Shaping a nanobody against a PqqD family protein

A tyrosine on a strand of the PqqD family protein from Leptolyngbya offered a binder both an aromatic ring to lie against and a backbone to hydrogen-bond with. The starting nanobody used both. All structures and binding effects described here were computed, and none was measured.

Target sequence: MLKHPQITLTDSLLNQQKYQIADDVLYRQVDTEAILLSISGGAYYSLNETSIYIWDALKNQQPLASAVDRILDEYDVERTQVLTDLQQVLQDLSAYGLISPVNLE

Starting nanobody: QVQLVESGGGLVQPGGSLRLSCAASGSTVSLYDHGWYRQAPGKQRELVAHITSSGITLYADSVKGRFTISRDNAKNTVYLQMNSLKPEDTAVYYCNEREAIPVLPGIHKLGPPRSWGQGTQVTVSS

Structure prediction before any mutation:
Amino acid sequence: MLKHPQITLTDSLLNQQKYQIADDVLYRQVDTEAILLSISGGAYYSLNETSIYIWDALKNQQPLASAVDRILDEYDVERTQVLTDLQQVLQDLSAYGLISPVNLE
Amino acid sequence: QVQLVESGGGLVQPGGSLRLSCAASGSTVSLYDHGWYRQAPGKQRELVAHITSSGITLYADSVKGRFTISRDNAKNTVYLQMNSLKPEDTAVYYCNEREAIPVLPGIHKLGPPRSWGQGTQVTVSS
């Protein structure tokens, strides 16, 4: 089974790439976790505590670097680990139609 | 073949309450996801509330805090409790049933609706 190549994010890419959220995404946060549902995307996805910061940045059309900064400010983790986790969340959300990249011209 | 029958609609004044029922036959409701949708005249059908087979509930922003989706497995029925009703809630309400397939940790793919009900009218008017 072919897998998408792993994407390595840099701080520059975090500020330049934008994503749009599918039009019909519903969101529910329960304590420190959340669930996203898209009927048009045909899927739902569970967000852990730190992935909620990523979603907030996408929803508010803020740079993803701001989500990384918030995670580093609140958690004792390495920046490279945060970028790896962010890359995986973006790949999963995109693969199941919850977000799509926006071309910047 | 899965059949869903909605009931419980009617005419109610603003601020009132109604409970809609979606009775299923030909399936076991605890094994599937269910959604309540509504369609006002001239508008597209929109999702109002969703309940996963594991019992997680989600709501459109327009109804959060006022509507509650629930399931009674013994009666094989899905409910929508609608409180604090407003004129903009006036619509035909439909339920559906979908398979949810776990494809990765934390990710479920939704199948197409296995069935739709025929709808029940809710009218909120003074």

Numbering ran sequentially along each chain, without an antibody scheme. That tyrosine was target Tyr44. The nanobody's CDR3 loop ran alongside its strand, while CDR2 covered a neighbouring patch around target Ile35 and Leu37. Each trial was compared with the best design so far, called the parent, and only improvements were carried forward.

Trial 1 changed leucine 58 to isoleucine in CDR2 and was predicted to be neutral. Both isomers lay against target Leu26, Tyr27, Arg28, Ile35 and Leu37, so this largely hydrophobic patch apparently accepted either shape.

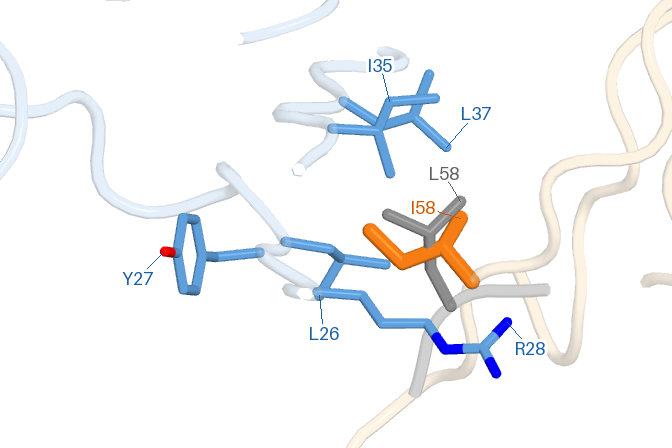
Leucine 58 to isoleucine, with the old side chain gray, the new one orange, and target Leu26, Tyr27, Arg28, Ile35 and Leu37 blue. Only one of the repeated predictions is pictured each time, with dashes for its possible hydrogen bonds; some don't hold up in repeat predictions, and the text doesn't count them.

In trial 2, tyrosine 59 to serine, also in CDR2, was predicted to be tolerated. Either side chain only grazed target Leu26, suggesting that the ring had contributed little.

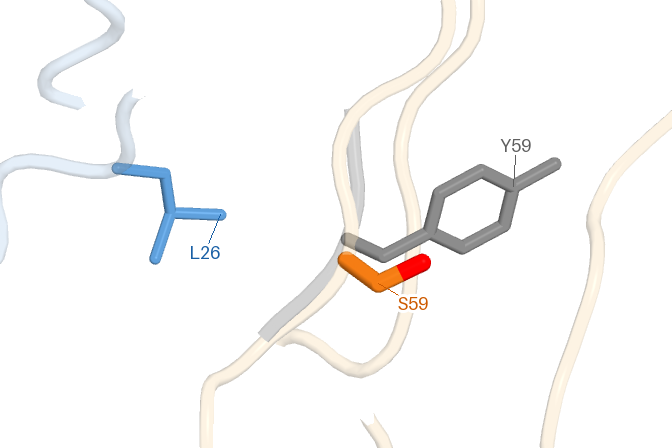
Tyrosine 59 to serine, beside target Leu26.

With leucine 58 to aspartate, trial 3 made the modelled interaction much weaker. Leucine had covered the patch around target Ile35 and Leu37, whereas the variant could not be placed reliably. Burying a carboxylate among nonpolar groups is costly, which probably outweighed any attraction to target Arg28.

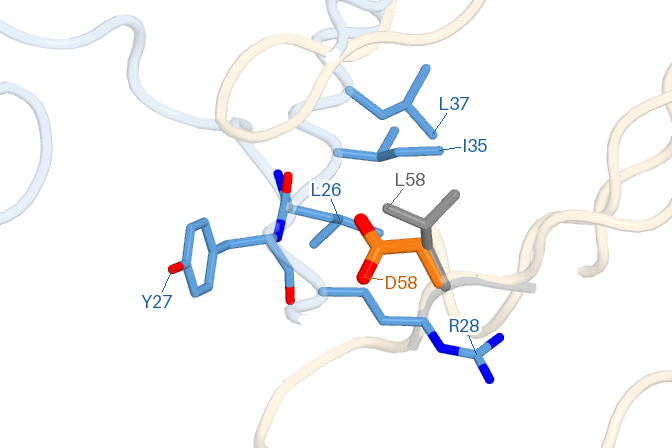
Leucine 58 to aspartate, laid onto the parent's pose among target Leu26, Tyr27, Arg28, Ile35 and Leu37.

Trial 4, histidine 108 to asparagine in CDR3, underperformed in silico. Histidine had rested against target Tyr44 while their backbones shared a hydrogen bond, and no dependable binding mode emerged with asparagine. A small polar amide may have been a poor partner for the tyrosine ring.

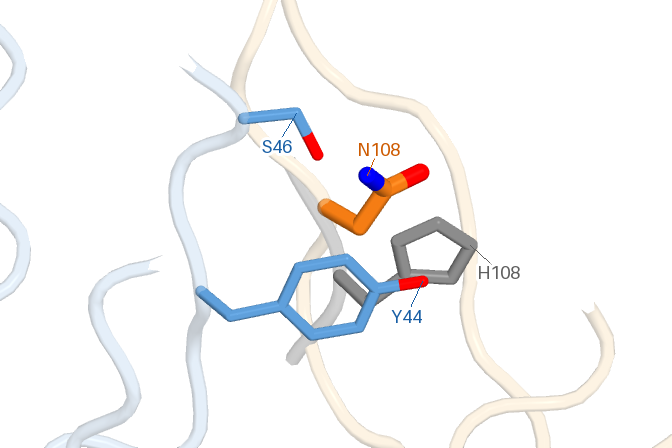
Histidine 108 to asparagine, with target Tyr44 and Ser46.

In trial 5, threonine 52 to isoleucine in CDR2 was predicted to be advantageous. Threonine had touched only target Tyr44, but isoleucine reached target Ile35 as well, plausibly filling the space between them with nonpolar surface. This design became the parent.

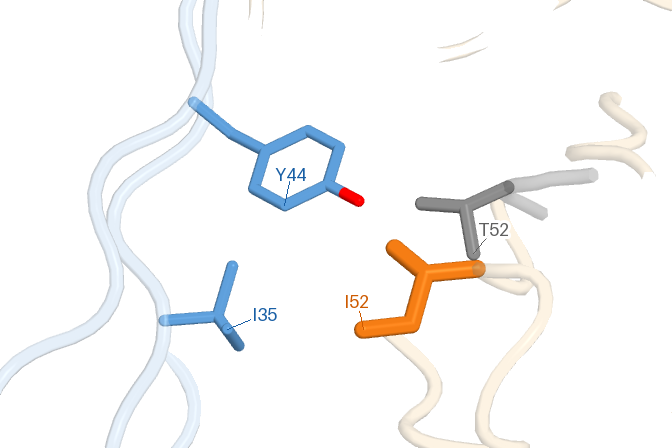
Threonine 52 to isoleucine, with target Ile35 and Tyr44.

Trial 6 combined leucine 104 to arginine, glycine 106 to serine and leucine 110 to aspartate in CDR3, and was predicted to be severely damaging. In the parent, Leu104 had skimmed target Asp92 and Tyr96, while Gly106 and Leu110 had made backbone hydrogen bonds to target Ser46 and Gly42, respectively. The variant's placement was uncertain. Putting a charge where Leu110 had nestled against target Gly42 and Tyr44 was a plausible cause, though it was not tested alone.

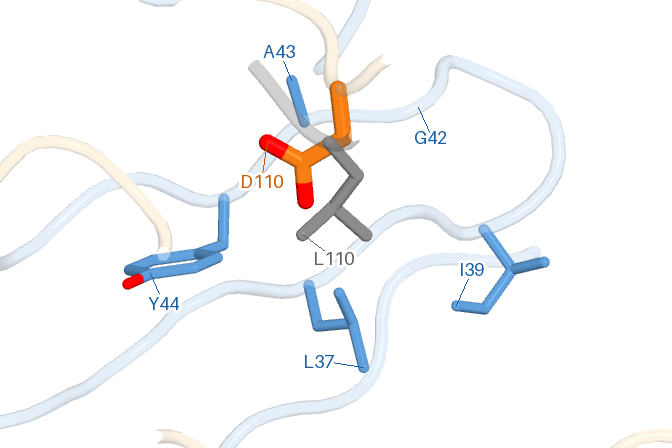
Leucine 110 to aspartate, laid onto the parent's pose near target Gly42, Ala43 and Tyr44.

Trial 7 joined aspartate 33 to lysine in CDR1, isoleucine 56 to tyrosine in CDR2 and isoleucine 107 to alanine in CDR3, and it greatly underperformed in silico. Asp33 had only brushed target Tyr44, but Ile56 had sat against target Arg28, Val30 and Ile35, and Ile107 against target Tyr45, Asp92 and Tyr96. No convincing complex emerged. Crowding at position 56 or lost packing at 107 could have contributed, but the effects were inseparable.

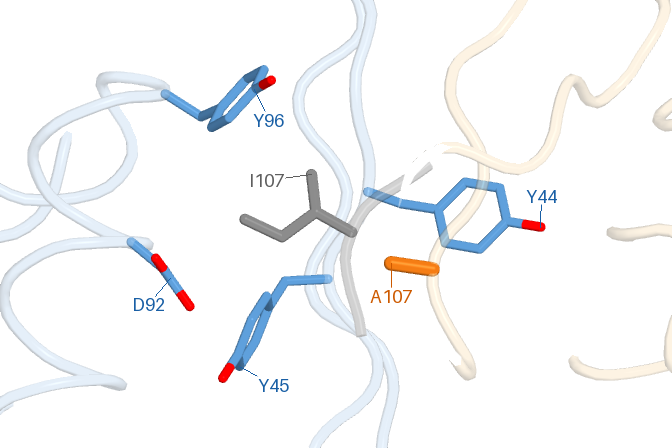
Isoleucine 107 to alanine, laid onto the parent's pose near target Tyr44, Tyr45, Asp92 and Tyr96.

With glycine 106 to arginine in trial 8, the modelled interaction got much stronger. Glycine had offered only its backbone hydrogen bond to target Ser46. Arginine kept it, added a hydrogen bond to the same backbone, and lay along target Tyr45, Ser46 and Asn48. Its long aliphatic stem and polar tip probably suited this mixed aromatic and polar surface. Arg106 was carried forward.

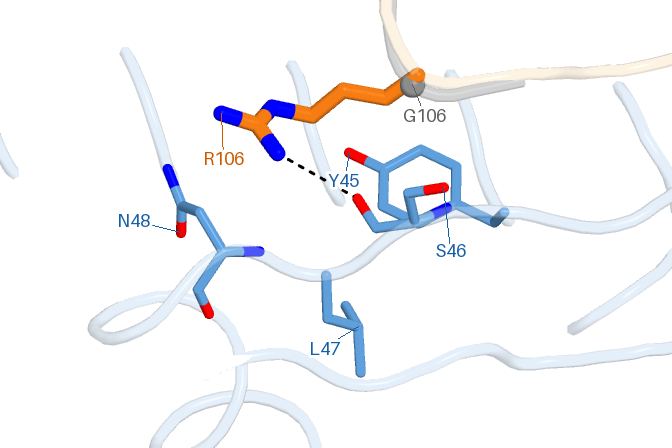
Glycine 106 to arginine, with target Tyr45, Ser46, Leu47 and Asn48.

Trial 9, histidine 108 to valine, was predicted to be neutral. Valine preserved the backbone bond and packing with target Tyr44, although binder Ala100 lost touch with that residue. Set beside the asparagine result, this suggested that either a ring or a nonpolar side chain could serve here.

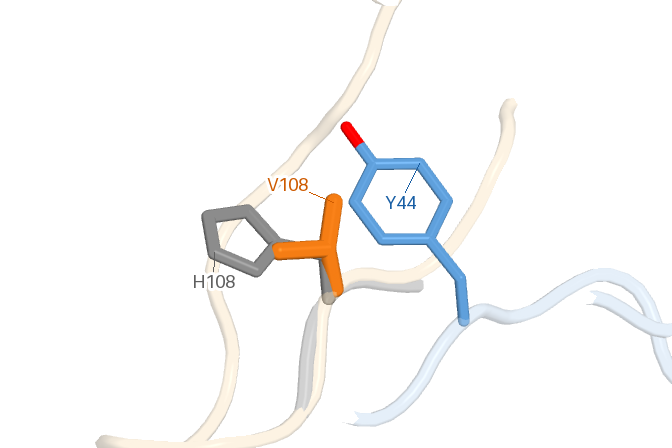
Histidine 108 to valine, beside target Tyr44.

In trial 10, leucine 110 to valine was predicted to be strongly deleterious. Leucine had hydrogen-bonded to the backbone of target Gly42 and fitted against both it and Tyr44, but the variant had no well-defined position on the target. Valine is shorter and branches closer to the backbone, so reach and shape probably mattered beyond hydrophobicity.

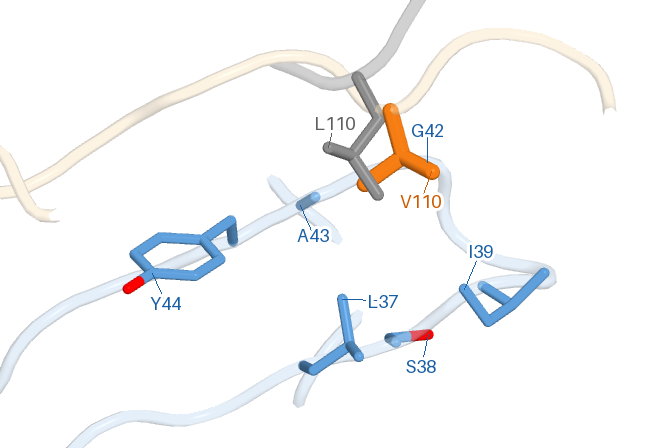
Leucine 110 to valine, with target Leu37, Ile39, Gly42 and Tyr44.

Histidine 108 to tryptophan, in trial 11, left the modelled interaction about as strong as before. The larger ring retained the contacts with target Tyr44 and extended to target Ser46, which also gained a hydrogen bond from binder Arg106. The extra contacts brought no clear advantage, and the parent kept histidine.

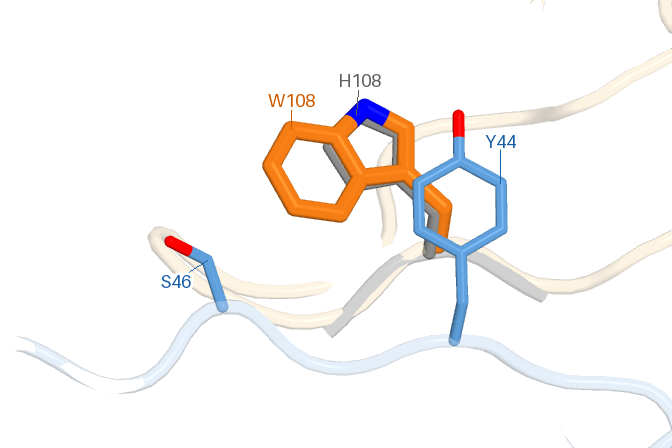
Histidine 108 to tryptophan, with target Tyr44 and Ser46.

Trial 12 changed isoleucine 52 to methionine, isoleucine 56 to glutamine and leucine 104 to isoleucine, and the modelled interaction got far weaker. Ile52 had bridged target Ile35 and Tyr44, Ile56 had covered target Val30 and Ile35, and Leu104 had been peripheral. The variant could not be positioned with confidence. More flexible or polar side chains may have loosened the CDR2 packing, although no single substitution could be blamed.

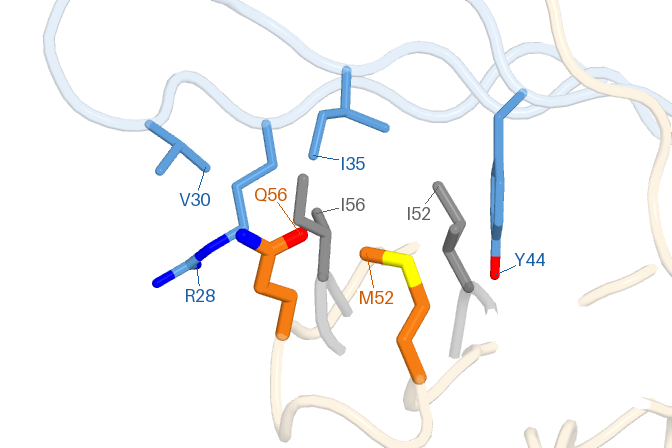
Isoleucine 56 to glutamine and isoleucine 52 to methionine, with target Arg28, Val30, Ile35 and Tyr44.

In trial 13, arginine 98 to tyrosine in CDR3 was predicted to be highly damaging. Arginine had made only glancing contact with target Ile39, yet tyrosine left no reliable model of the complex. The contacts did not explain so large a loss.

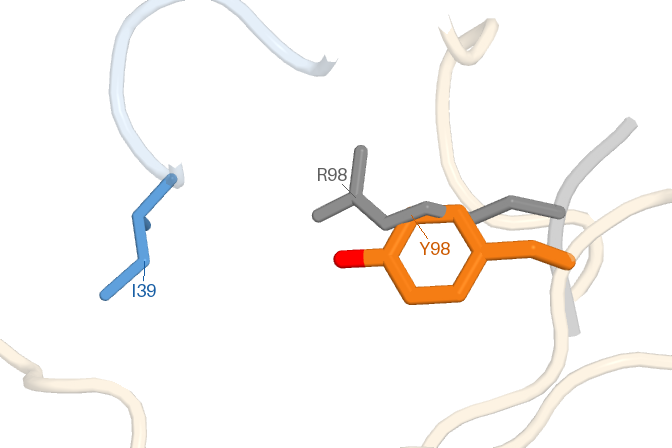
Arginine 98 to tyrosine, beside target Ile39.

Trial 14 brought together isoleucine 52 to leucine, leucine 104 to glycine and histidine 108 to tryptophan, and it outperformed the parent in silico. Leu52 still bridged target Ile35 and Tyr44, Gly104 gave up faint contacts with target Asp92 and Tyr96, and Trp108 held target Tyr44 while reaching Ser46. In the binder's framework, Leu47 lost contact with target Leu26. Tryptophan alone had been neutral, so the gain presumably required one or both of its companions. All three were carried forward.

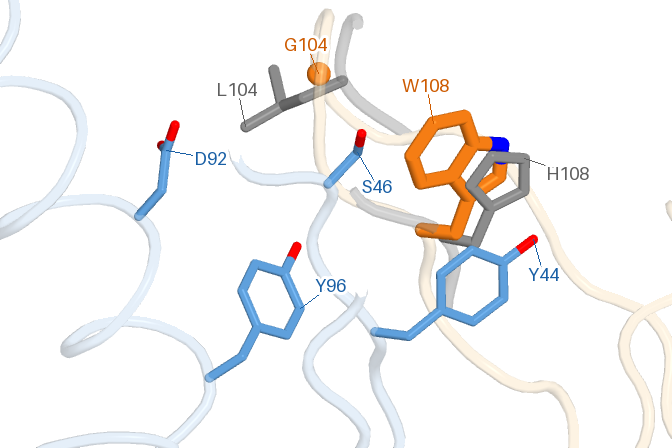
Histidine 108 to tryptophan and leucine 104 to glycine, with target Tyr44, Ser46, Asp92 and Tyr96.

In trial 15, arginine 106 to tyrosine, isoleucine 107 to valine and lysine 109 to glutamine together weakened the modelled interaction. Tyr106 kept the backbone bond to target Ser46 and the contact with Tyr45, but no longer packed against the serine. Val107 touched the same residues as isoleucine. Lys109 had leaned on target Tyr96, whereas glutamine merely grazed it, Gly42 and Ala43. Thinner packing along CDR3 was a likely explanation, with each substitution's share unknown.

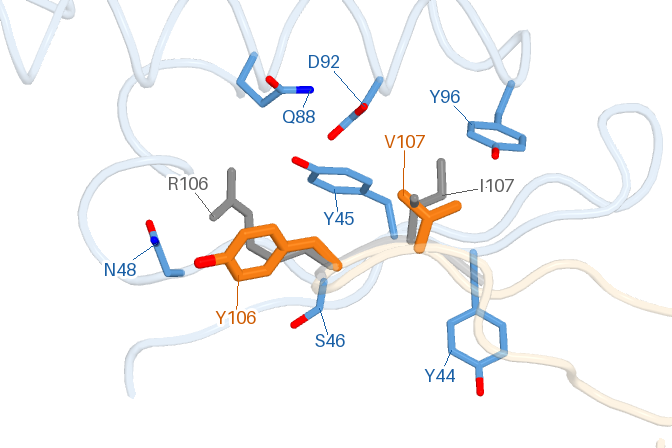
Arginine 106 to tyrosine and isoleucine 107 to valine, with target Tyr45, Ser46, Asp92 and Tyr96.

Trial 16 returned arginine 106 to glycine and underperformed in silico by a wide margin. The backbone bond to target Ser46 survived, but the packing against target Tyr45 and Ser46 vanished, and binder Trp108 also lost contact with that serine. This supported a role for the arginine side chain itself.

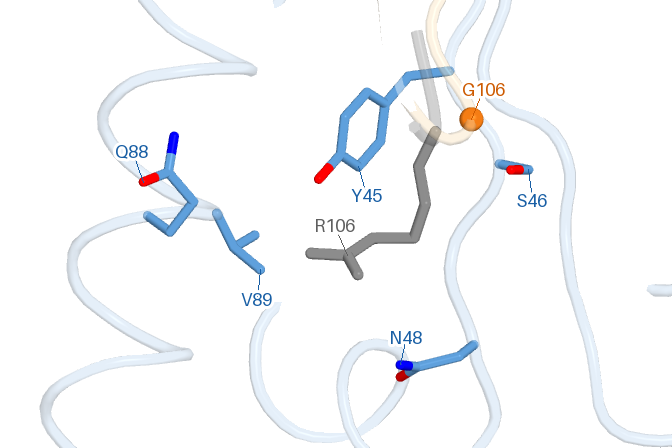
Arginine 106 to glycine, with target Tyr45, Ser46 and Asn48.

The best design overall came from trial 14 and far outperformed the starting nanobody in silico, with a confidently predicted interface. Its net substitutions were threonine 52 to leucine, leucine 104 to glycine, glycine 106 to arginine and histidine 108 to tryptophan.

Final nanobody: QVQLVESGGGLVQPGGSLRLSCAASGSTVSLYDHGWYRQAPGKQRELVAHILSSGITLYADSVKGRFTISRDNAKNTVYLQMNSLKPEDTAVYYCNEREAIPVGPRIWKLGPPRSWGQGTQVTVSS

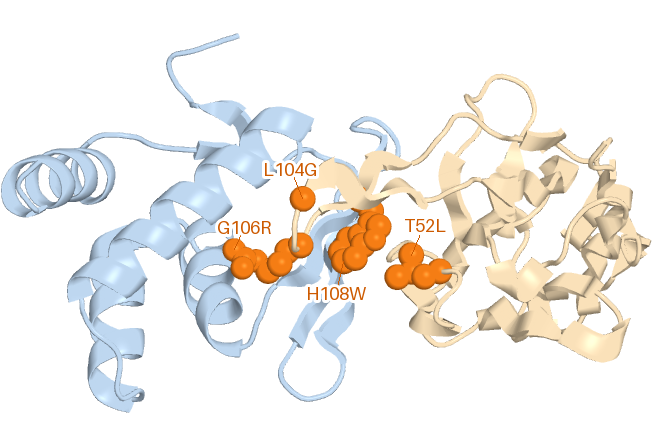
The final complex, with the target pale blue, the binder pale orange and the side chains that differ from the start as orange spheres.

The predictions favored a binder whose CDR3 backbone, at positions 106, 108 and 110, paired with target Ser46, Tyr44 and Gly42. Along that stretch they favored arginine at 106, a ring or nonpolar side chain at 108, and leucine at 110. Binder Ile107 and Lys109 added packing around target Tyr96, though neither was varied alone. In CDR2, they favored leucine or isoleucine at 52 and 58, with Ile56 retained beside target Val30 and Ile35. They argued against aspartate at 58, tyrosine at 98, glycine at 106, asparagine at 108, and even the modest shortening of leucine 110 to valine.